# Minibinder variants against glutathione S-transferase

This site on glutathione S-transferase posed a problem of mixed chemistry. Aliphatic and aromatic side chains lay beside glutamates, arginines, histidines and a glycine-rich loop, so a binder had to meet both greasy and polar surface.

Target sequence: MSEPLLHLTERSLWDAARDRGTYEMATRGRTLQEEGFIHCSLRHQLPGVAALLYGSRAGSDELVVLVVDAERLAAPVRYEAVGPGGEEFPHVYGPIPVSAVVDVEVWTGGEAASA

Starting minibinder, 63 residues: MSERERVAERIRELFERGELPEKVGGRPRSRHSVAMLMYLYFVNSDPEMARRIAARYFADLDQ

Folding the sequences together gives this model.
């Protein structure tokens, strides 16, 4: 498998997607329908995304990283930046089928600070 | 001036005017997704700008 696409999310959202067969959240609190794509990352990009979306997060949510095999996606994947010379992020323009998620990792960066 | 520096200057100008690009890569984007990309553009190179973007567009994630 080439470098996988990674999607940081809440475990409850992943559990719901497993029941439905597809994962359809774009970013924290926003759906694929609202945004038009699902924001993903390469591994070195995750800390910045986690800090933005969950950096002040308190409460019971466990964060997980969906490890997505891009070859199993039906939707287009585009690597996009806000402008020329900017860092490109993979955007998936459609739902991620559960079968494309080949691993689910616990994200400890936001919760590890308490240990 | 490098292309990255020109882009950074343009994005800072948009931010100061309270504006966001309507398109990225020729495609329409929501305000939320554009602001996220702007944040990520600066998170390592200009953390103060990244903080200002987060404060303006992402403060209500925790409210």
């Amino acid at each position: 498998m080439s470098e996988p696409l990674l999607h940081l999310t809440e475990r409850s959202l992943w559990d719901a997607a497993r029941d439905r067969g597809t994962y359809e959240m774009a970013t924290r609190g926003r759906t694929l329908q609202e945004e038009g794509f699902i924001h993903c990352s390469l591994r070195h990009q995750l800390p910045g995304v986690a800090a933005l979306l969950y950096g002040s997060r308190a409460g019971s949510d466990e964060l997980v990283v969906l490890v997505v095999d891009a070859e199993r996606l039906a939707a287009p994947v585009r690597y996009e930046a806000v402008g020329p010379g900017g860092e490109e992020f993979p955007h998936v323009y459609g739902p991620i089928p559960v079968s494309a998620v080949v691993d689910v990792e616990v994200w400890t960066g936001g919760e590890a600070a308490s240990a | 001036m490098s292309e990255r520096e020109r882009v950074a200057e343009r994005i800072r100008e948009l931010f100061e005017r309270g504006e966001l690009p309507e398109k990225v890569g020729g495609r329409p984007r929501s305000r939320h997704s554009v602001a996220m990309l702007m944040y990520l553009y600066f998170v390592n190179s200009d953390p103060e700008m990244a903080r200002r973007i987060a404060a303006r567009y992402f403060a209500d994630l925790d409210q």

Every structure and outcome here came from computation, and none from the bench. Each mutant was made by replacement in the current lead, the best binder design up to that point, and was compared with it.

Mutant 1. Val7Met altered a helix 1 residue that rested against target Pro84. The replacement seemed inconsequential for predicted binding and was not kept. Methionine reached target Gly83 as well as Pro84, while binder Asp62 lost its hydrogen bond to target Ser56, so small changes may have cancelled out.

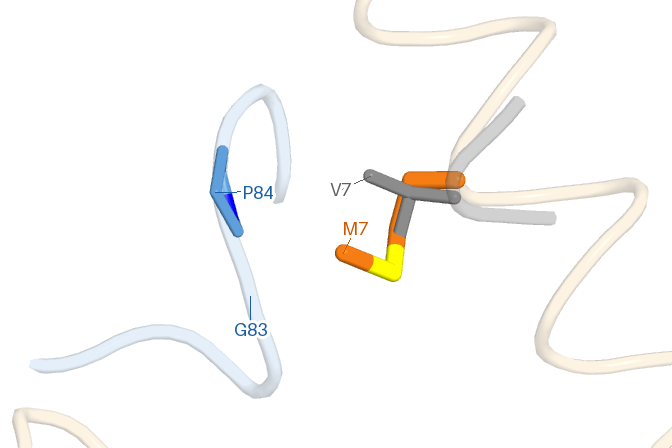
Val7Met, with the old side chain in gray, the new one in orange, and target Gly83 and Pro84 in blue. Each close-up shows one of several predicted models, with close polar atoms joined by dashes; some don't hold up in repeat predictions, and the text doesn't count them.

Mutant 2. Glu3Asp shortened an acidic helix 1 side chain that also touched target Pro84. It made little difference to predicted binding, and the current lead stayed. Aspartate only grazed target Pro84 and Gly85, which suggested that the glutamate's contact had contributed little.

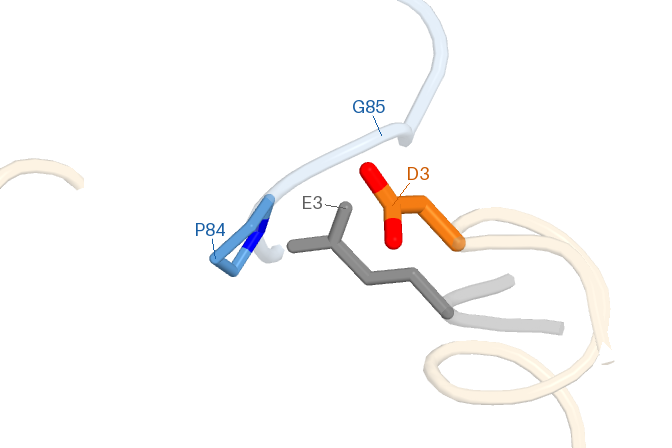
Glu3Asp beside target Pro84 and Gly85.

Mutant 3. Tyr41Phe removed the hydroxyl from a helix 2 ring lying against target Val82 and Gly86. Predicted affinity rose, and this mutant became the current lead. Phenylalanine kept those contacts, and binder Val7 now also met target Gly83. The hydroxyl had made no hydrogen bond to the target, so its removal may have lowered the cost of shedding water there.

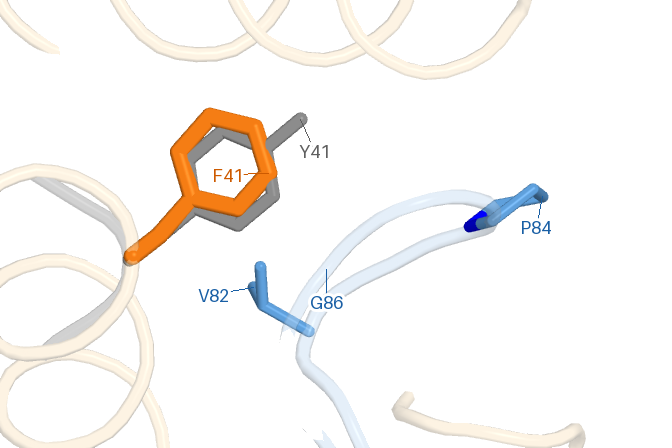
Tyr41Phe with target Val82, Pro84 and Gly86.

Mutant 4. Phe58Asn put a small amide in helix 3, where the ring had covered target Leu52. Against the current lead, it was predicted to be far worse and was dropped. The binder could not be placed reliably, so no new contacts could be read. Loss of hydrophobic cover for the leucine was a plausible cause.

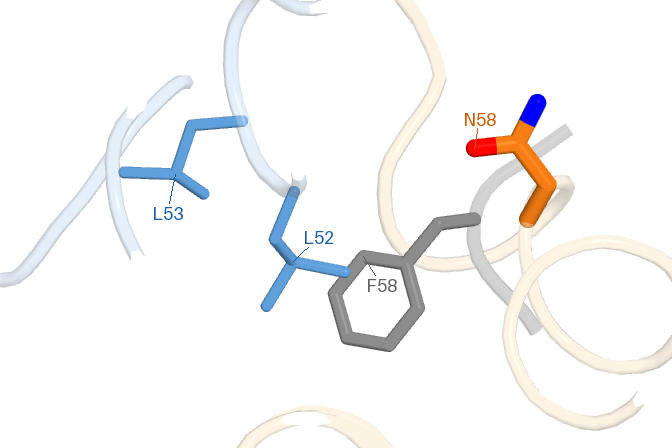
Phe58Asn with target Leu52 and Leu53.

Mutant 5. Arg29Tyr replaced a loop arginine that touched target Phe37, formed a salt bridge with Glu80 and hydrogen-bonded to Tyr93. This binder was a stronger predicted hit and became the current lead. Tyrosine lay against target Phe37, Glu80 and His91 and hydrogen-bonded to Glu80, His91 and Tyr93. Binder Ser33 also gained hydrogen bonds to target Glu35 and His39. A rigid ring with a polar tip apparently suited this aromatic, polar patch, outweighing the loss of the salt bridge and of contacts from binder Arg4 to the target Gly85 backbone and binder Met36 to target Val49.

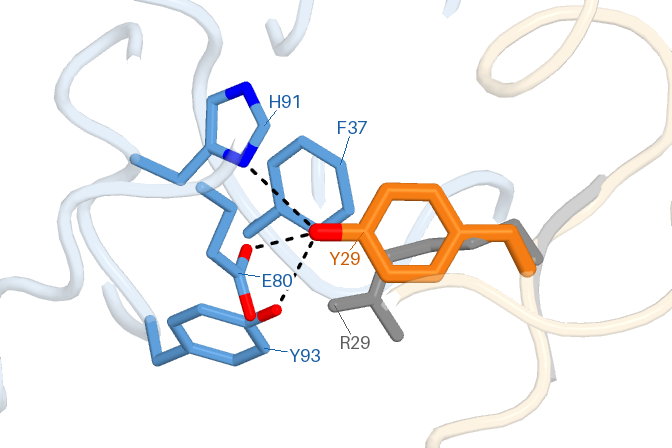
Arg29Tyr among target Phe37, Glu80, His91 and Tyr93.

Mutant 6. Ser33Thr added a methyl group to the helix 2 serine that hydrogen-bonded to target Glu35 and His39. Per the model, it impaired recognition severely, and serine stayed. Threonine kept those bonds and pressed against target Phe37 and His39, but binder Tyr29 lost its hydrogen bond and packing with target His91. The extra bulk may have disturbed a close fit.

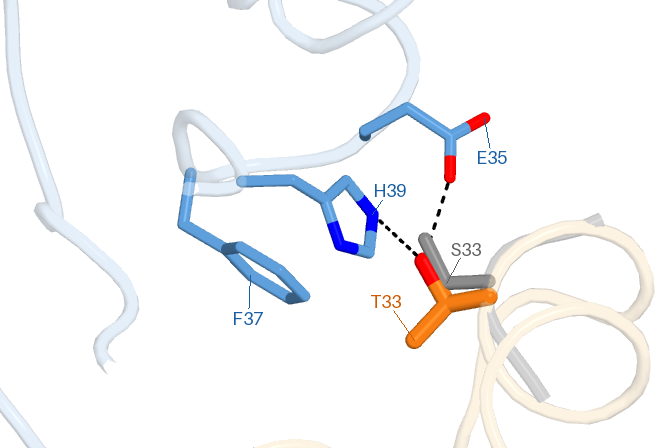
Ser33Thr with target Glu35, Phe37 and His39.

Mutant 7. Phe58Val exchanged the helix 3 ring over target Leu52 for a small hydrophobic side chain. It appeared highly unfavorable to predicted binding and was discarded. Valine still touched Leu52 and binder Met36 reached target Thr27, but binder Leu61 lost target Leu53. Hydrophobicity alone seemed insufficient without the ring's size and shape.

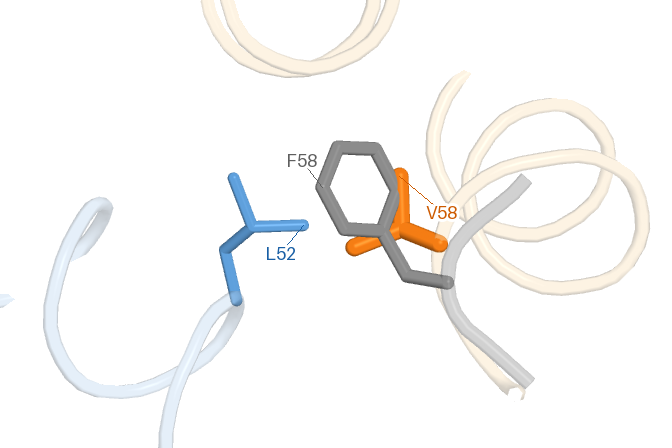
Phe58Val next to target Leu52.

Mutant 8. Ser33Lys placed a long, positive side chain where serine had bonded to target Glu35 and His39. It hurt predicted binding badly and was not kept. Lysine leaned on target Phe37, lost the hydrogen bonds and formed no salt bridge with Glu35. Although binder Met36 gained target Thr27 and Val49, position 33 probably had too little room for lysine.

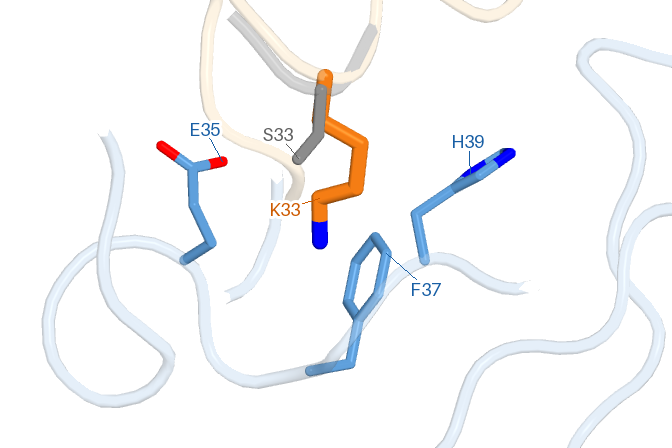
Ser33Lys with target Glu35, Phe37 and His39.

Mutant 9. Val7Ile enlarged the helix 1 valine that now touched target Gly83 and Pro84. Computed affinity fell, and valine was retained. Isoleucine met the same residues, so the contacts did not explain the decline.

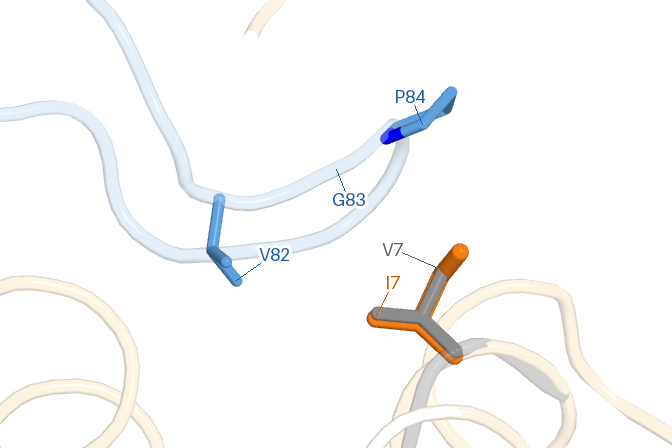
Val7Ile beside target Val82, Gly83 and Pro84.

Mutant 10. Leu40Ala trimmed a helix 2 leucine seated against target Gly48, Val49 and Phe89. The prediction was far worse than for the current lead, which stayed. Alanine reached only Phe89, and binder Met36 traded target Leu52 for Thr27. Polar links returned from binder Arg4 to target Gly85 and binder Asp62 to target Arg28, but presumably could not make up for the lost hydrophobic packing.

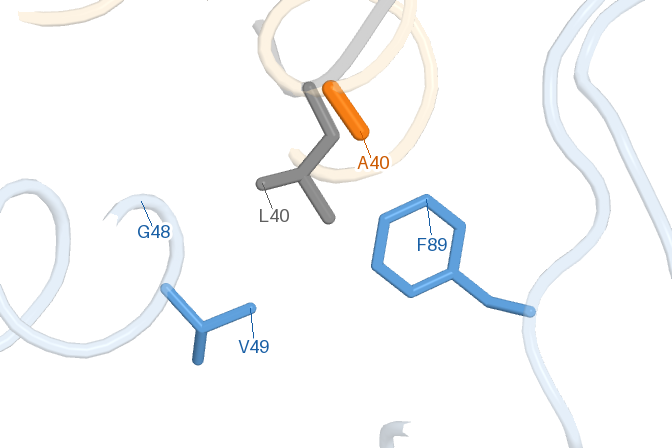
Leu40Ala with target Gly48, Val49 and Phe89.

Mutant 11. Val24Leu lengthened a loop residue in contact with target Val82. The resulting binder was a weaker predicted hit and was set aside. Leucine kept that contact and binder Asp62 gained a salt bridge to target Arg28, but binder Tyr29 lost both its packing and its hydrogen bond with target His91. The new shape may have shifted the binder loop.

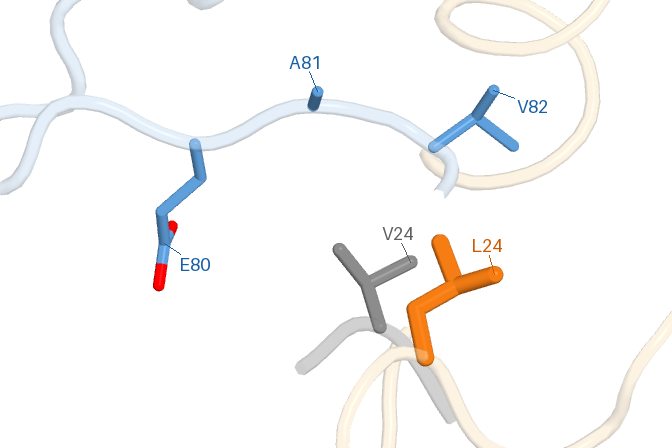
Val24Leu near target Glu80, Ala81 and Val82.

Mutant 12. Arg4His and Leu40Val were made together. The helix 1 arginine had touched target Gly85, and the leucine target Gly48, Val49 and Phe89. According to the model, the pair greatly impaired recognition, and neither was kept. Histidine only skimmed target Pro84, Gly85 and Gly86, while valine retained just Phe89. The resemblance to Leu40Ala pointed to position 40, though neither replacement was tested alone.

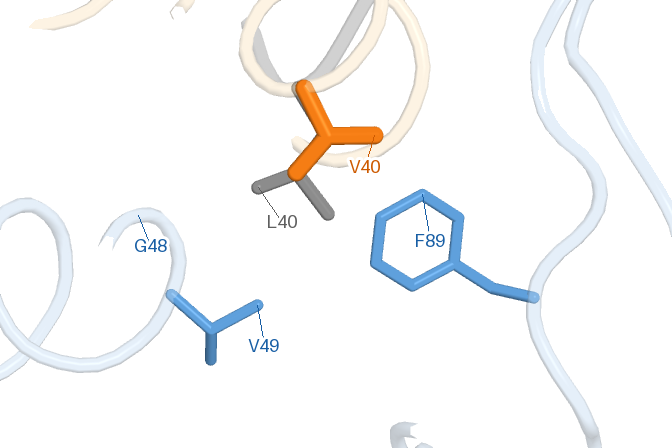
Leu40Val with target Gly48, Val49 and Phe89.

Mutant 13. Leu40Trp put a bulky ring in place of the same leucine, against target Gly48, Val49 and Phe89. It seemed strongly unfavorable to modelled binding and was dropped. Tryptophan kept these contacts and added target Leu52, while binder Val7 lost target Gly83. The ring was probably too large to sit there without straining the fit.

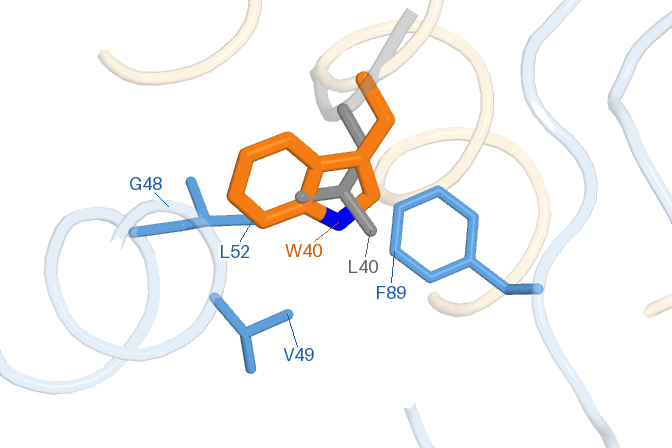
Leu40Trp among target Gly48, Val49, Leu52 and Phe89.

Mutant 14. Glu3Trp and Leu37Val changed the helix 1 glutamate beside target Pro84 and a helix 2 leucine touching target Val82 and His91. Together they hurt predicted binding severely and were discarded. No dependable model of the complex emerged. Valine's shorter reach and poorer fit in helices might have mattered, but so might the large tryptophan.

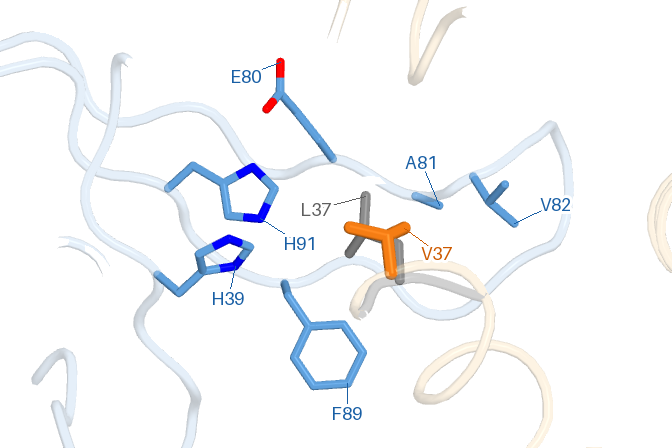
Leu37Val with nearby target residues, including His39, Val82, Phe89 and His91.

Mutant 15. Val24Ile modified the loop valine next to target Val82. Predicted affinity held steady, and the current lead stayed. Isoleucine kept the contact, and binder Tyr29 lost its hydrogen bond to target His91 but still lay against it. Branching close to the backbone, shared by valine and isoleucine but not leucine, may have preserved the loop's shape.

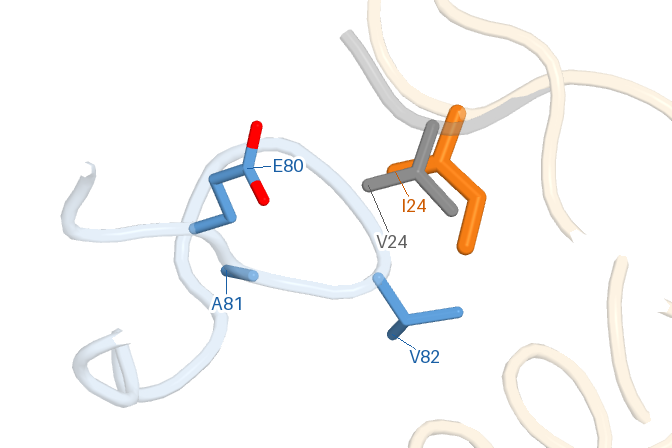
Val24Ile near target Glu80, Ala81 and Val82.

Mutant 16. His32Tyr and Ser33Thr changed neighbors in helix 2. The histidine had touched target Arg30 and Glu35, and the serine had bonded to target Glu35 and His39. Compared with the current lead, the pair was predicted to be worse and was not kept. Tyrosine met target Thr27 and Arg30, and binder Met36 also reached Thr27. Threonine behaved as before, and binder Tyr29 again parted from target His91. The penalty was milder than for Ser33Thr alone, so the new tyrosine may have partly compensated.

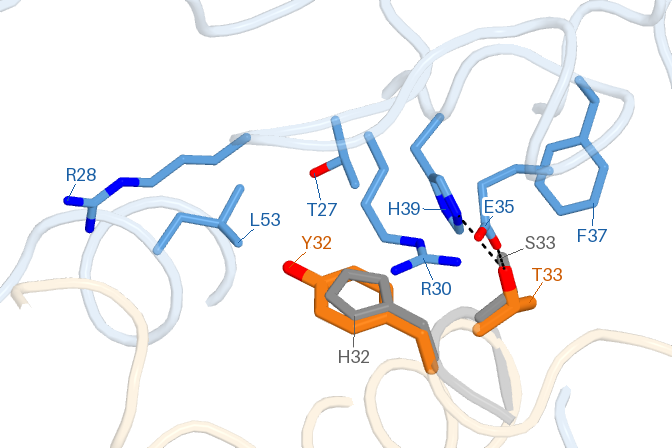
His32Tyr and Ser33Thr with target residues including Thr27, Arg30, Glu35, Phe37 and His39.

Mutant 17. His32Tyr alone replaced the histidine against target Arg30 and Glu35. This binder was predicted to be a comparable hit, and histidine stayed. Tyrosine kept only the Arg30 contact, while binder Met36 gained target Thr27. Either ring seemed acceptable, which implicated threonine in the previous result.

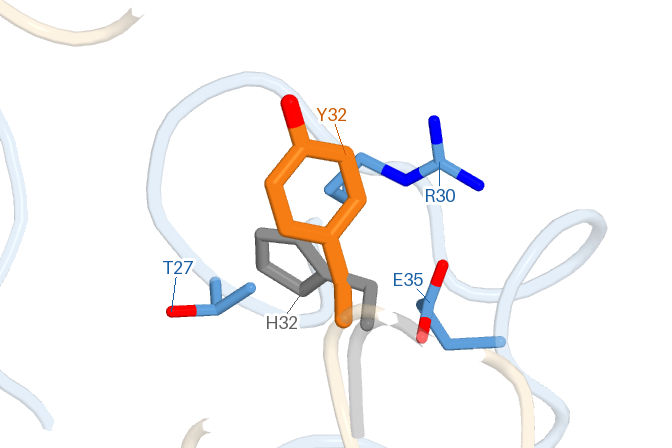
His32Tyr with target Thr27, Arg30 and Glu35.

Mutant 18. Ile11Leu and Ala54Arg changed a helix 1 isoleucine on target Val82 and a helix 3 alanine that only brushed target Leu52. Per the model, the pair enhanced recognition, and both entered the current lead. Leucine kept the Val82 contact, while arginine lay along target Leu52 and hydrogen-bonded to its backbone. Binder Met36 gained target Thr27, and binder Leu61 lost its backbone hydrogen bond to target Arg28. The arginine's reach offered a plausible explanation, but neither replacement was isolated.

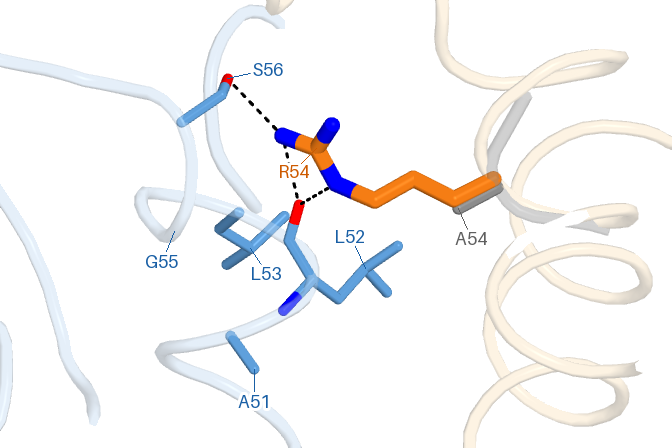
Ala54Arg with target Ala51, Leu52, Leu53, Gly55 and Ser56.

Mutant 19. Arg27Gly and Phe58Asp replaced a loop arginine and the helix 3 ring on target Leu52. The arginine had formed a salt bridge with target Glu80 while lying against the like-charged target Arg78. The pair appeared highly unfavorable to predicted binding and was dropped. Neither new residue held a consistent contact with the target. Binder Tyr29 lost its hydrogen bonds to target His91 and Tyr93, and binder Val43 lost target Gly48. Earlier results suggested that losing the ring could suffice, leaving the role of Arg27Gly unresolved.

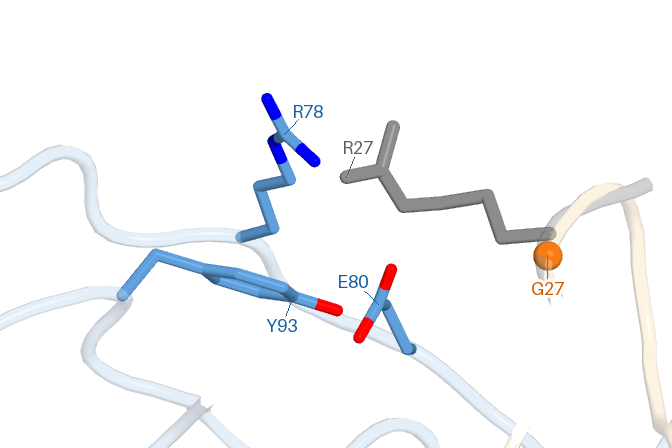
Arg27Gly with target Arg78, Glu80 and Tyr93.

The best design overall was mutant 18, which carried Ile11Leu, Arg29Tyr, Tyr41Phe and Ala54Arg. It ranked far above the start in predicted binding, and its interface was modelled with confidence.

Final sequence: MSERERVAERLRELFERGELPEKVGGRPYSRHSVAMLMYLFFVNSDPEMARRIRARYFADLDQ

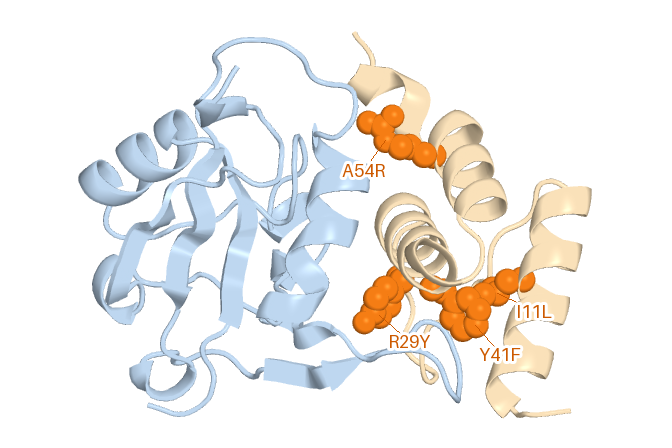
The whole final complex, with the target in pale blue, the binder in pale orange and side chains that differ from the start as orange spheres.

Taken together, the predictions favored closely sized hydrophobic side chains on the binder: Leu40 against target Gly48, Val49 and Phe89, Phe58 over target Leu52, and phenylalanine rather than tyrosine at position 41, beside target Val82. For the polar surface, they favored binder Tyr29 among target Glu80, His91 and Tyr93, and the small hydroxyl side chain of binder Ser33 at target Glu35 and His39. Binder Leu11 and Arg54 were favored as a pair, while support for keeping binder Leu37 and Arg27 came only from double replacements.

The binder tolerated aspartate at position 3, methionine at 7, isoleucine at 24 and tyrosine at 32 without predicted gain. The predictions disfavored isoleucine at 7 and leucine at 24, and weighed most heavily against enlarging Ser33, shrinking or enlarging Leu40, or trading the Phe58 ring for a small or polar side chain.